Mutating an antibody Fv against a cupin domain

The surface covered by this antibody was a stretch of β-strands and their connecting loops, where hydrophobic side chains lay among many acidic ones. It belonged to a cupin type-2 domain-containing protein from the Bacteroidota/Chlorobiota group. All structures and outcomes here were computed rather than measured, with each mutation's effect inferred from how the predicted interface was rated.

Target sequence: MIVNNIFENLSDLDLSDEYIEKIFEGENVYVERIVSKAHCTKPGEWLKQELNEWVIVLSGRAVLSFEGEPDVKLKSGDYIFIPAHKLHRVKETSSEPNCVWLTFFFK

Starting Fv: VH: QVQLVQSGGEVKKPGASVKVSCKASGYTFTSYSNSWVRQAPGQGLEWMGWINPYNGYTNYEQKFQGRVTMTTDTSTGTAYMELRSLTSDDTAVYYCARTLYSGKNKPFSYFLAVWGQGTTVTVSS VL: DIQLTQSPDSLAVSLGERATINCKSSQSLARMFNRKAFLAWYQQKPGQPPKLLIYWATTRESGVPDRFSGSGSGTDFTLTISSLQAEDVAVYYCQQHYNGTYTFGGGTKVDIK

A model of the two together, with the target as the first chain:
Amino acid sequence: MIVNNIFENLSDLDLSDEYIEKIFEGENVYVERIVSKAHCTKPGEWLKQELNEWVIVLSGRAVLSFEGEPDVKLKSGDYIFIPAHKLHRVKETSSEPNCVWLTFFFK
Amino acid sequence: QVQLVQSGGEVKKPGASVKVSCKASGYTFTSYSNSWVRQAPGQGLEWMGWINPYNGYTNYEQKFQGRVTMTTDTSTGTAYMELRSLTSDDTAVYYCARTLYSGKNKPFSYFLAVWGQGTTVTVSS
Amino acid sequence: DIQLTQSPDSLAVSLGERATINCKSSQSLARMFNRKAFLAWYQQKPGQPPKLLIYWATTRESGVPDRFSGSGSGTDFTLTISSLQAEDVAVYYCQQHYNGTYTFGGGTKVDIK
């Protein structure tokens, strides 16, 4: 059995842009570790995905925007479900500490 | 040193099956997913599916669902792709490919960085 | 399903001149963190397997010459060869892996004029 740690090697990452790592790929789901350092969705851009998304902030903070809805603040331990096709954007992520996310994408 | 070496070319009749092997070396086999991609003569690249050798999970392109089986033998570091019920439309070069290995500062497995030499499968009556 | 449309199907460029290849996705290849586009470019020479050139839309793979560059975001992507060399005659493919499957563009054949 191989044991991995989501917080491992964080200091070694090139964070000139967001770090995205697929850590599991299964039949109907895949899982990413994402590390943001004040990275955010480009102003004026919205994200829409074909897959459902369940995401948890494991360290740091973030702010998500949803079209026509109040912003959602997330701190360490907070999670949210983003349904497929839901317009959203990452408005803000922390840099001290960096924002560490665990994200599940599924049908 | 990282290599994928595929089995030799095959000639098959319609209705038969083919099983192509892909021997990996120079890396930890179970740490990367394998994809199979084919290319018919004069045509573009067509993704067939992937297999995760750590857990054996697969994802097949819809067009191949029910006709393809992808497996691995972790003791030998070998991936296999079996395509059943062959027709002349299945004549192609079949490639195995490994995802981009996440070295320091390059941890992405969304792209196909290491390719086998290809295996020509000809289906003729 | 995400479709990738490459243009042109073929082009001929004089040695030392710029070659430009376009790839358009039917939907955005940015995920929730939209700084990274889930798009790659591959070069395939006759009789050879494809070779990864560019990943994350803009990052050159190790050993790829500086004359190759990727640009674009969202749905519109470009591969540029700033000064075409003889060894760059090949077919070029864009590829996405956004939602658990891979899709390749139809390819763009680059020849010397």

Binder residues are labelled HC (heavy chain) or LC (light chain) and numbered sequentially along each chain, and residues without a label are the target's. In the starting model, HC CDR2 lay over Phe24 to Gly26, LC CDR3 met Gln49 to Leu51, and LC CDR1 reached toward Val90 and Trp101. Each candidate was made from the best design so far, the incumbent, and compared with it.

The first candidate carried HC Phe108→Leu, and its predicted effect on binding was a reduction. The phenylalanine, in CDR3, had only grazed Ile20, and the leucine variant could not be placed reliably on the target. So slight a contact did not explain the loss, though the ring may have helped shape the loop.

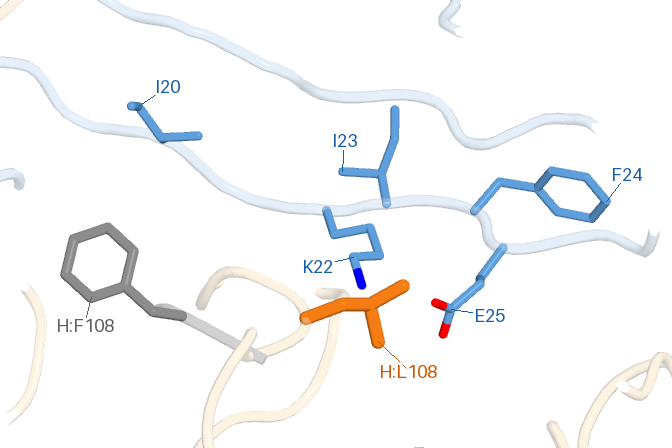
HC Phe108→Leu laid onto the earlier pose near Ile20 and Lys22 to Glu25, with the old side chain gray, the new one orange and target residues blue. Only one of the repeated predictions is pictured each time, with dashes for its possible hydrogen bonds; the description keeps to bonds found in a majority of the models.

Set against the incumbent, LC Asn99→Glu was predicted to be weaker. This CDR3 asparagine had hydrogen-bonded to Glu50 and rested against Leu51. The variant had no dependable pose, but a likely difficulty was that an amide able to donate a hydrogen bond had become a negative charge beside another.

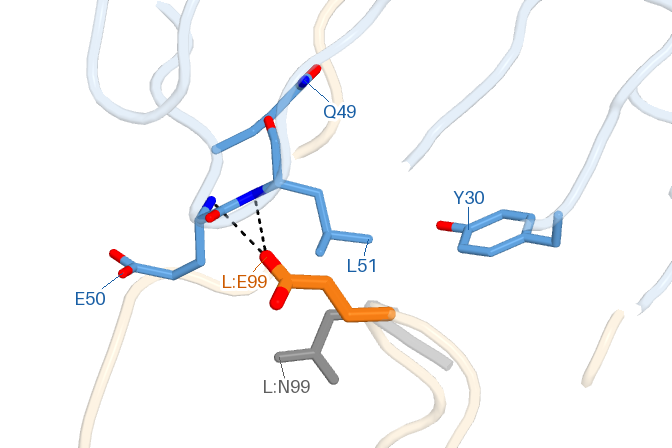
LC Asn99→Glu with Tyr30, Gln49, Glu50 and Leu51.

With HC Pro107→Thr, the Fv was expected to bind less avidly. The CDR3 proline had lain against Tyr19, while the threonine variant's position was uncertain. Proline restricts the backbone, so the loop may have lost a useful constraint.

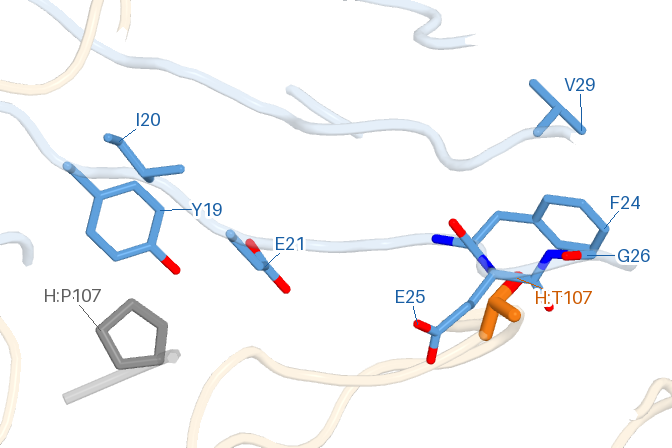
HC Pro107→Thr laid onto the earlier pose near Tyr19 to Glu21 and Phe24 to Gly26.

The computed effect of LC His97→Tyr was a drop in binding. The histidine, in CDR3, had made a hydrogen bond to Lys22. No trustworthy complex emerged with tyrosine, whose longer side chain perhaps could not fit the same space. The starting design remained the incumbent.

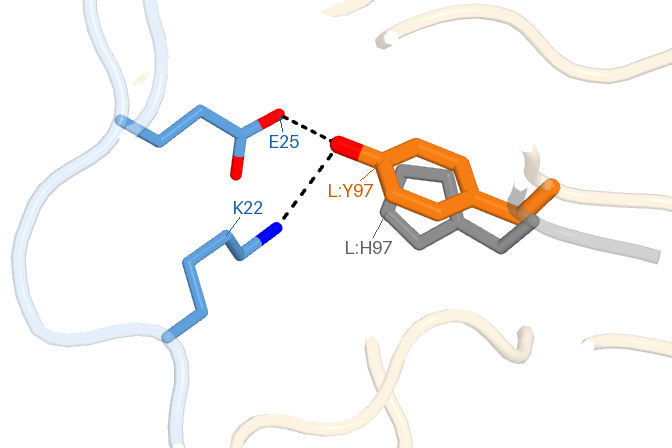
LC His97→Tyr with Lys22 and Glu25.

LC Phe33→Ala came out far stronger than the incumbent in the prediction. The CDR1 phenylalanine had packed against Glu18, Ile34, Val90 and Trp101. Alanine kept Val90, met His39 and Cys40, and hydrogen-bonded to Glu18 through its backbone. Next door, LC Asn34 gained hydrogen bonds to Asp17 and Glu18, and the LC Arg35 backbone gained one to Asp17, although LC Asn99 lost its bond to Glu50. Removing the ring apparently let the loop settle against the target. This candidate became the incumbent.

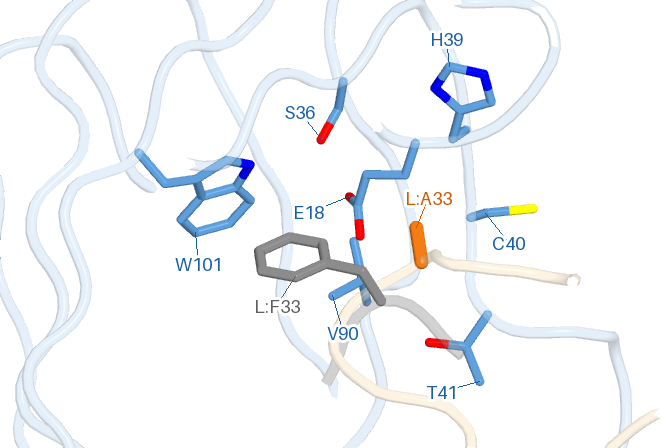
LC Phe33→Ala with Glu18, His39, Cys40, Val90 and Trp101.

With LC Arg31→Leu, the Fv was predicted to bind far less avidly. This CDR1 arginine had formed a salt bridge with Glu32, hydrogen-bonded to Tyr30 and packed against Phe105. The variant could not be docked with confidence. Leucine offers neither charge nor side-chain hydrogen bonds, which probably cost the loop an anchor.

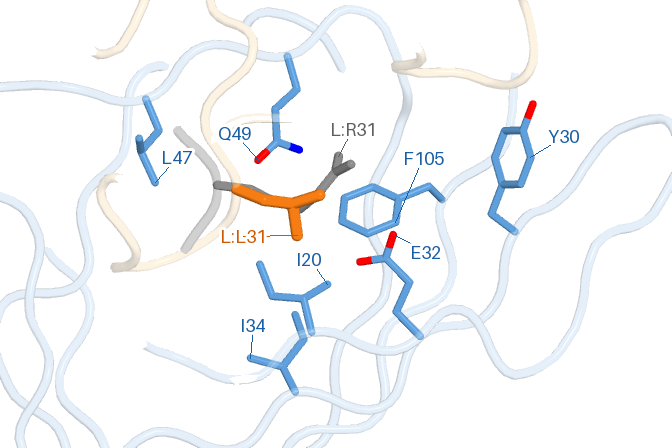
LC Arg31→Leu with Tyr30, Glu32 and Phe105.

The modelled effect of HC Pro107→Ala on binding was a reduction. By now the proline had no consistent contact with the target, and alanine had none either. LC Asn99 regained its bond to Glu50, while LC Asn34 lost its bond to Asp17. As with threonine, the result suggested that proline mattered for the loop's shape.

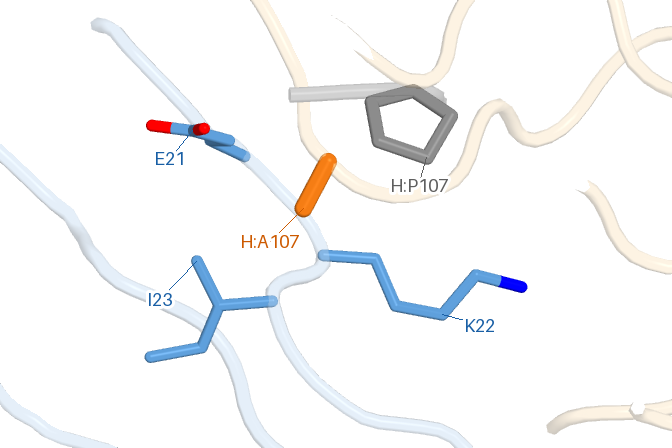
HC Pro107→Ala with Glu21, Lys22 and Ile23.

Compared with the incumbent, LC Gly100→Leu was predicted to be stronger. Glycine at this CDR3 position had hardly reached Tyr30, whereas leucine packed against Asn28, Val29, Tyr30 and Lys107. LC Arg31 also came to rest on Tyr30, while HC Tyr57 left Gly26. The new side chain seemed to cover unused surface, and it joined LC Ala33 in the incumbent.

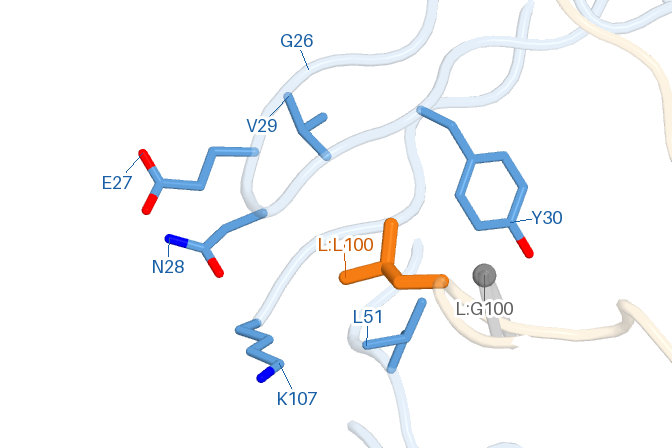
LC Gly100→Leu with Asn28, Val29, Tyr30 and Lys107.

With the reversion LC Ala33→Phe, the Fv was expected to bind far less avidly. The ring kept alanine's contacts and added packing on Glu18, Ile34 and Trp101, and the heavy chain gained hydrogen bonds to Glu25. However, LC Asn34 and LC Arg35 lost bonds to Asp17 and the Glu18 backbone. The extra packing apparently could not make up for unseating the neighbouring residues.

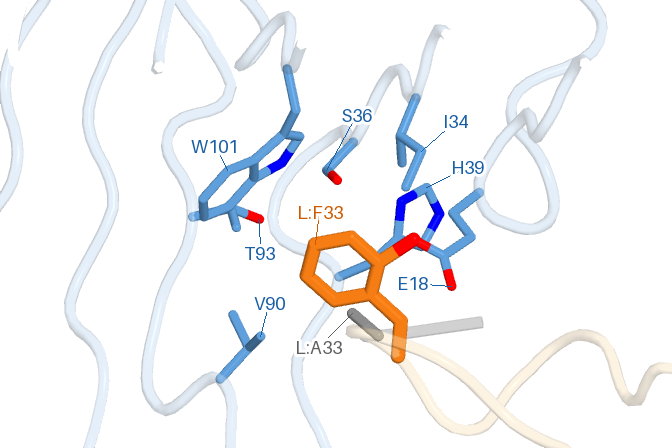
LC Ala33→Phe with Glu18, Ile34, His39, Val90 and Trp101.

The predicted effect of HC Asn105→Ser was about neutral. The CDR3 asparagine had touched Ile2, and serine made no lasting contact, while HC Tyr57 picked up Gly26 and Glu27. The Ile2 contact seemed dispensable or easily offset, and the incumbent stayed.

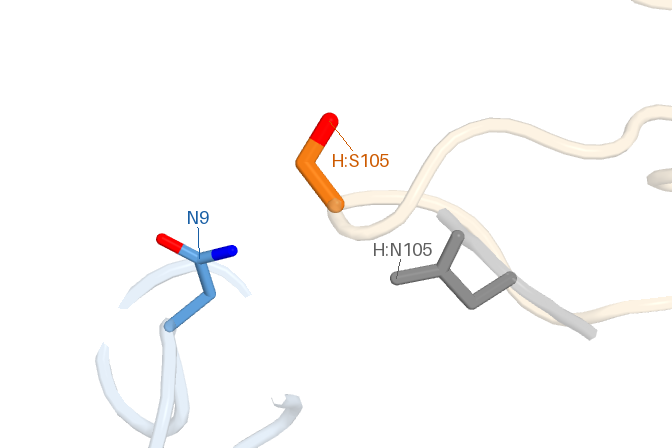
HC Asn105→Ser near Asn9, with the old binder laid onto the new pose.

LC Asn34→Ala was computed to be far stronger than the incumbent. The asparagine had hydrogen-bonded to Asp17 and Glu18 and packed on Ile20, while alanine kept only a bond from its own backbone to Glu18. Yet LC Lys36 now bonded to the Glu18 backbone and packed on Ile20, and LC Gln27 bonded to Glu50. A smaller residue may have made room for the lysine to take over these partners. The mutation was carried forward with the earlier two.

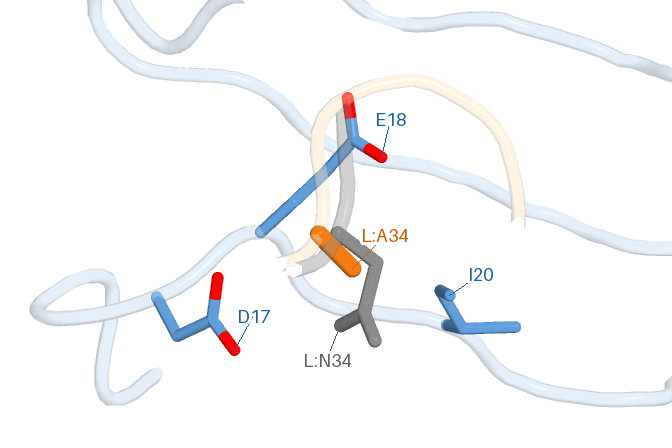
LC Asn34→Ala with Asp17, Glu18 and Ile20.

With HC Tyr54→Thr, the Fv was predicted to bind much as before. The CDR2 tyrosine had packed on Ile2 and hydrogen-bonded to its backbone, and threonine kept neither interaction. This again suggested that the target's N-terminus contributed little. The tyrosine was retained.

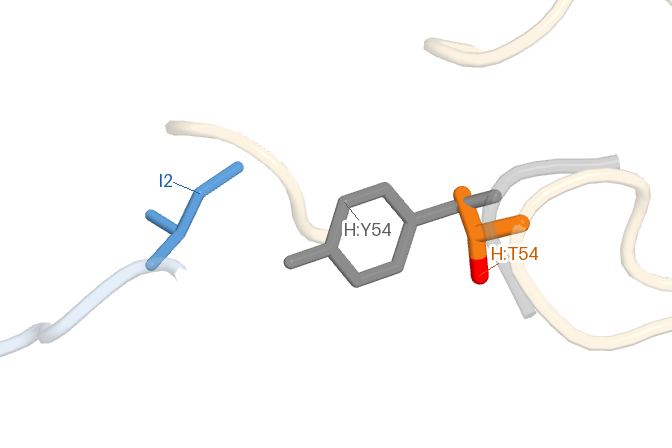
HC Tyr54→Thr with Ile2.

The computed effect of LC Ala33→Ser on binding was a large reduction. Serine added hydrogen bonds to Glu18 and Thr41 but no longer packed on Val90. The backbones of LC Ala34 and LC Arg35 also lost their bonds to Glu18 and Asp17. The hydroxyl may have drawn the loop into a poorer arrangement. Taken with phenylalanine, this pointed to a site suited to something both small and nonpolar.

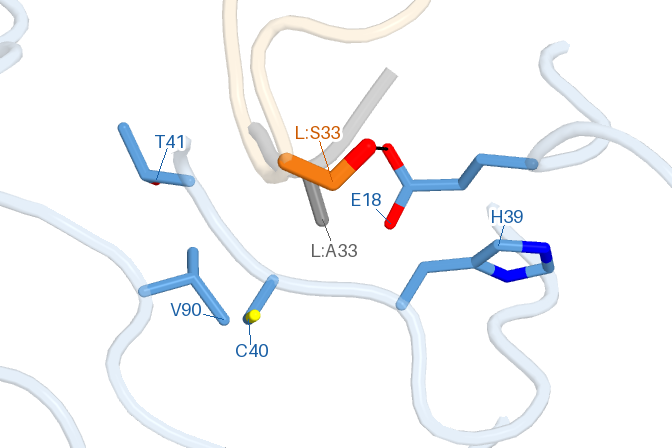
LC Ala33→Ser with Glu18, His39, Cys40, Thr41 and Val90.

Against the incumbent, LC Phe38→Val was modelled as weaker. The CDR1 phenylalanine had packed on Ile20, which the shorter valine did not steadily reach. LC Trp56 gained contact with Ile20, but hydrogen bonds from HC Tyr110 to Lys22 and from LC Asn99 to Tyr30 disappeared. The ring probably both covered Ile20 and supported the surrounding interface.

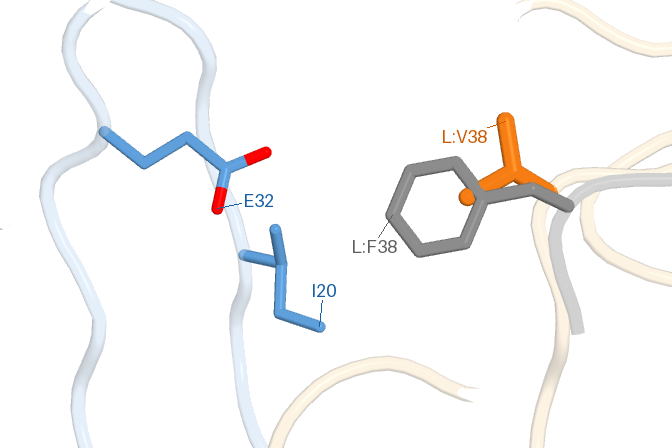
LC Phe38→Val with Ile20 and Glu32.

With LC Ala34→Glu, the Fv was expected to bind far less avidly. Alanine's backbone bond to Glu18 vanished, glutamate found no stable partner, and LC Arg35 lost its bonds to Asp17 and Cys40. A carboxylate was probably repelled by Asp17 and Glu18, and like asparagine it brought more bulk than alanine.

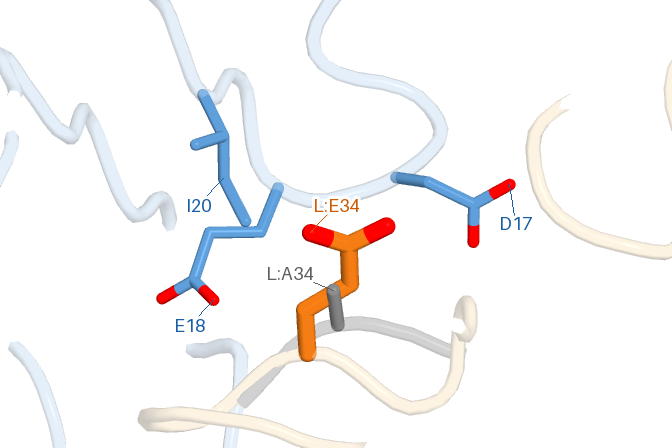
LC Ala34→Glu with Asp17, Glu18 and Ile20.

The best design overall combined LC Phe33→Ala, LC Asn34→Ala and LC Gly100→Leu. Its interface was modelled with confidence, and it was predicted to bind far better than the starting Fv.

Final Fv: VH: QVQLVQSGGEVKKPGASVKVSCKASGYTFTSYSNSWVRQAPGQGLEWMGWINPYNGYTNYEQKFQGRVTMTTDTSTGTAYMELRSLTSDDTAVYYCARTLYSGKNKPFSYFLAVWGQGTTVTVSS VL: DIQLTQSPDSLAVSLGERATINCKSSQSLARMAARKAFLAWYQQKPGQPPKLLIYWATTRESGVPDRFSGSGSGTDFTLTISSLQAEDVAVYYCQQHYNLTYTFGGGTKVDIK

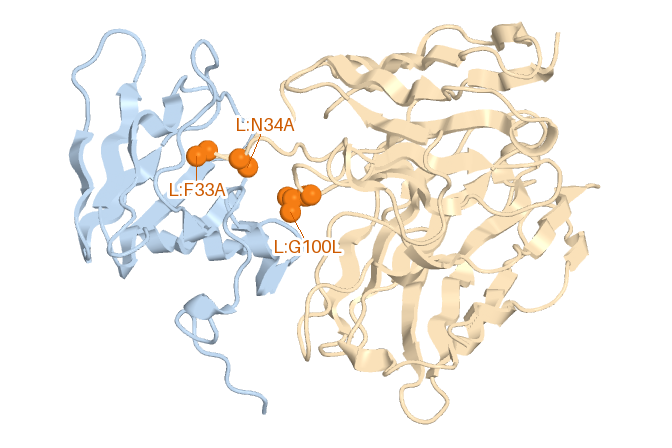
The whole final complex, with the target pale blue, the binder pale orange and the side chains that differ from the start as orange spheres.

For this target, the predictions favored an LC CDR1 able to lay its backbone along Asp17 and Glu18, with small, nonpolar alanines at LC positions 33 and 34. They favored arginine at LC 31 to pair with Glu32 and Tyr30, an aromatic ring at LC 38 over Ile20, and a hydrophobic leucine at LC 100 against Val29 and Tyr30. LC His97 beside Lys22, LC Asn99, HC Pro107 and HC Phe108 were best kept, although the reasons were less certain, while the residues touching Ile2 tolerated change. The predictions disfavored new acidic side chains near Asp17, Glu18 or Glu50, and bulk or a hydroxyl at LC 33, where added contacts came at the expense of the neighbouring residues' hydrogen bonds.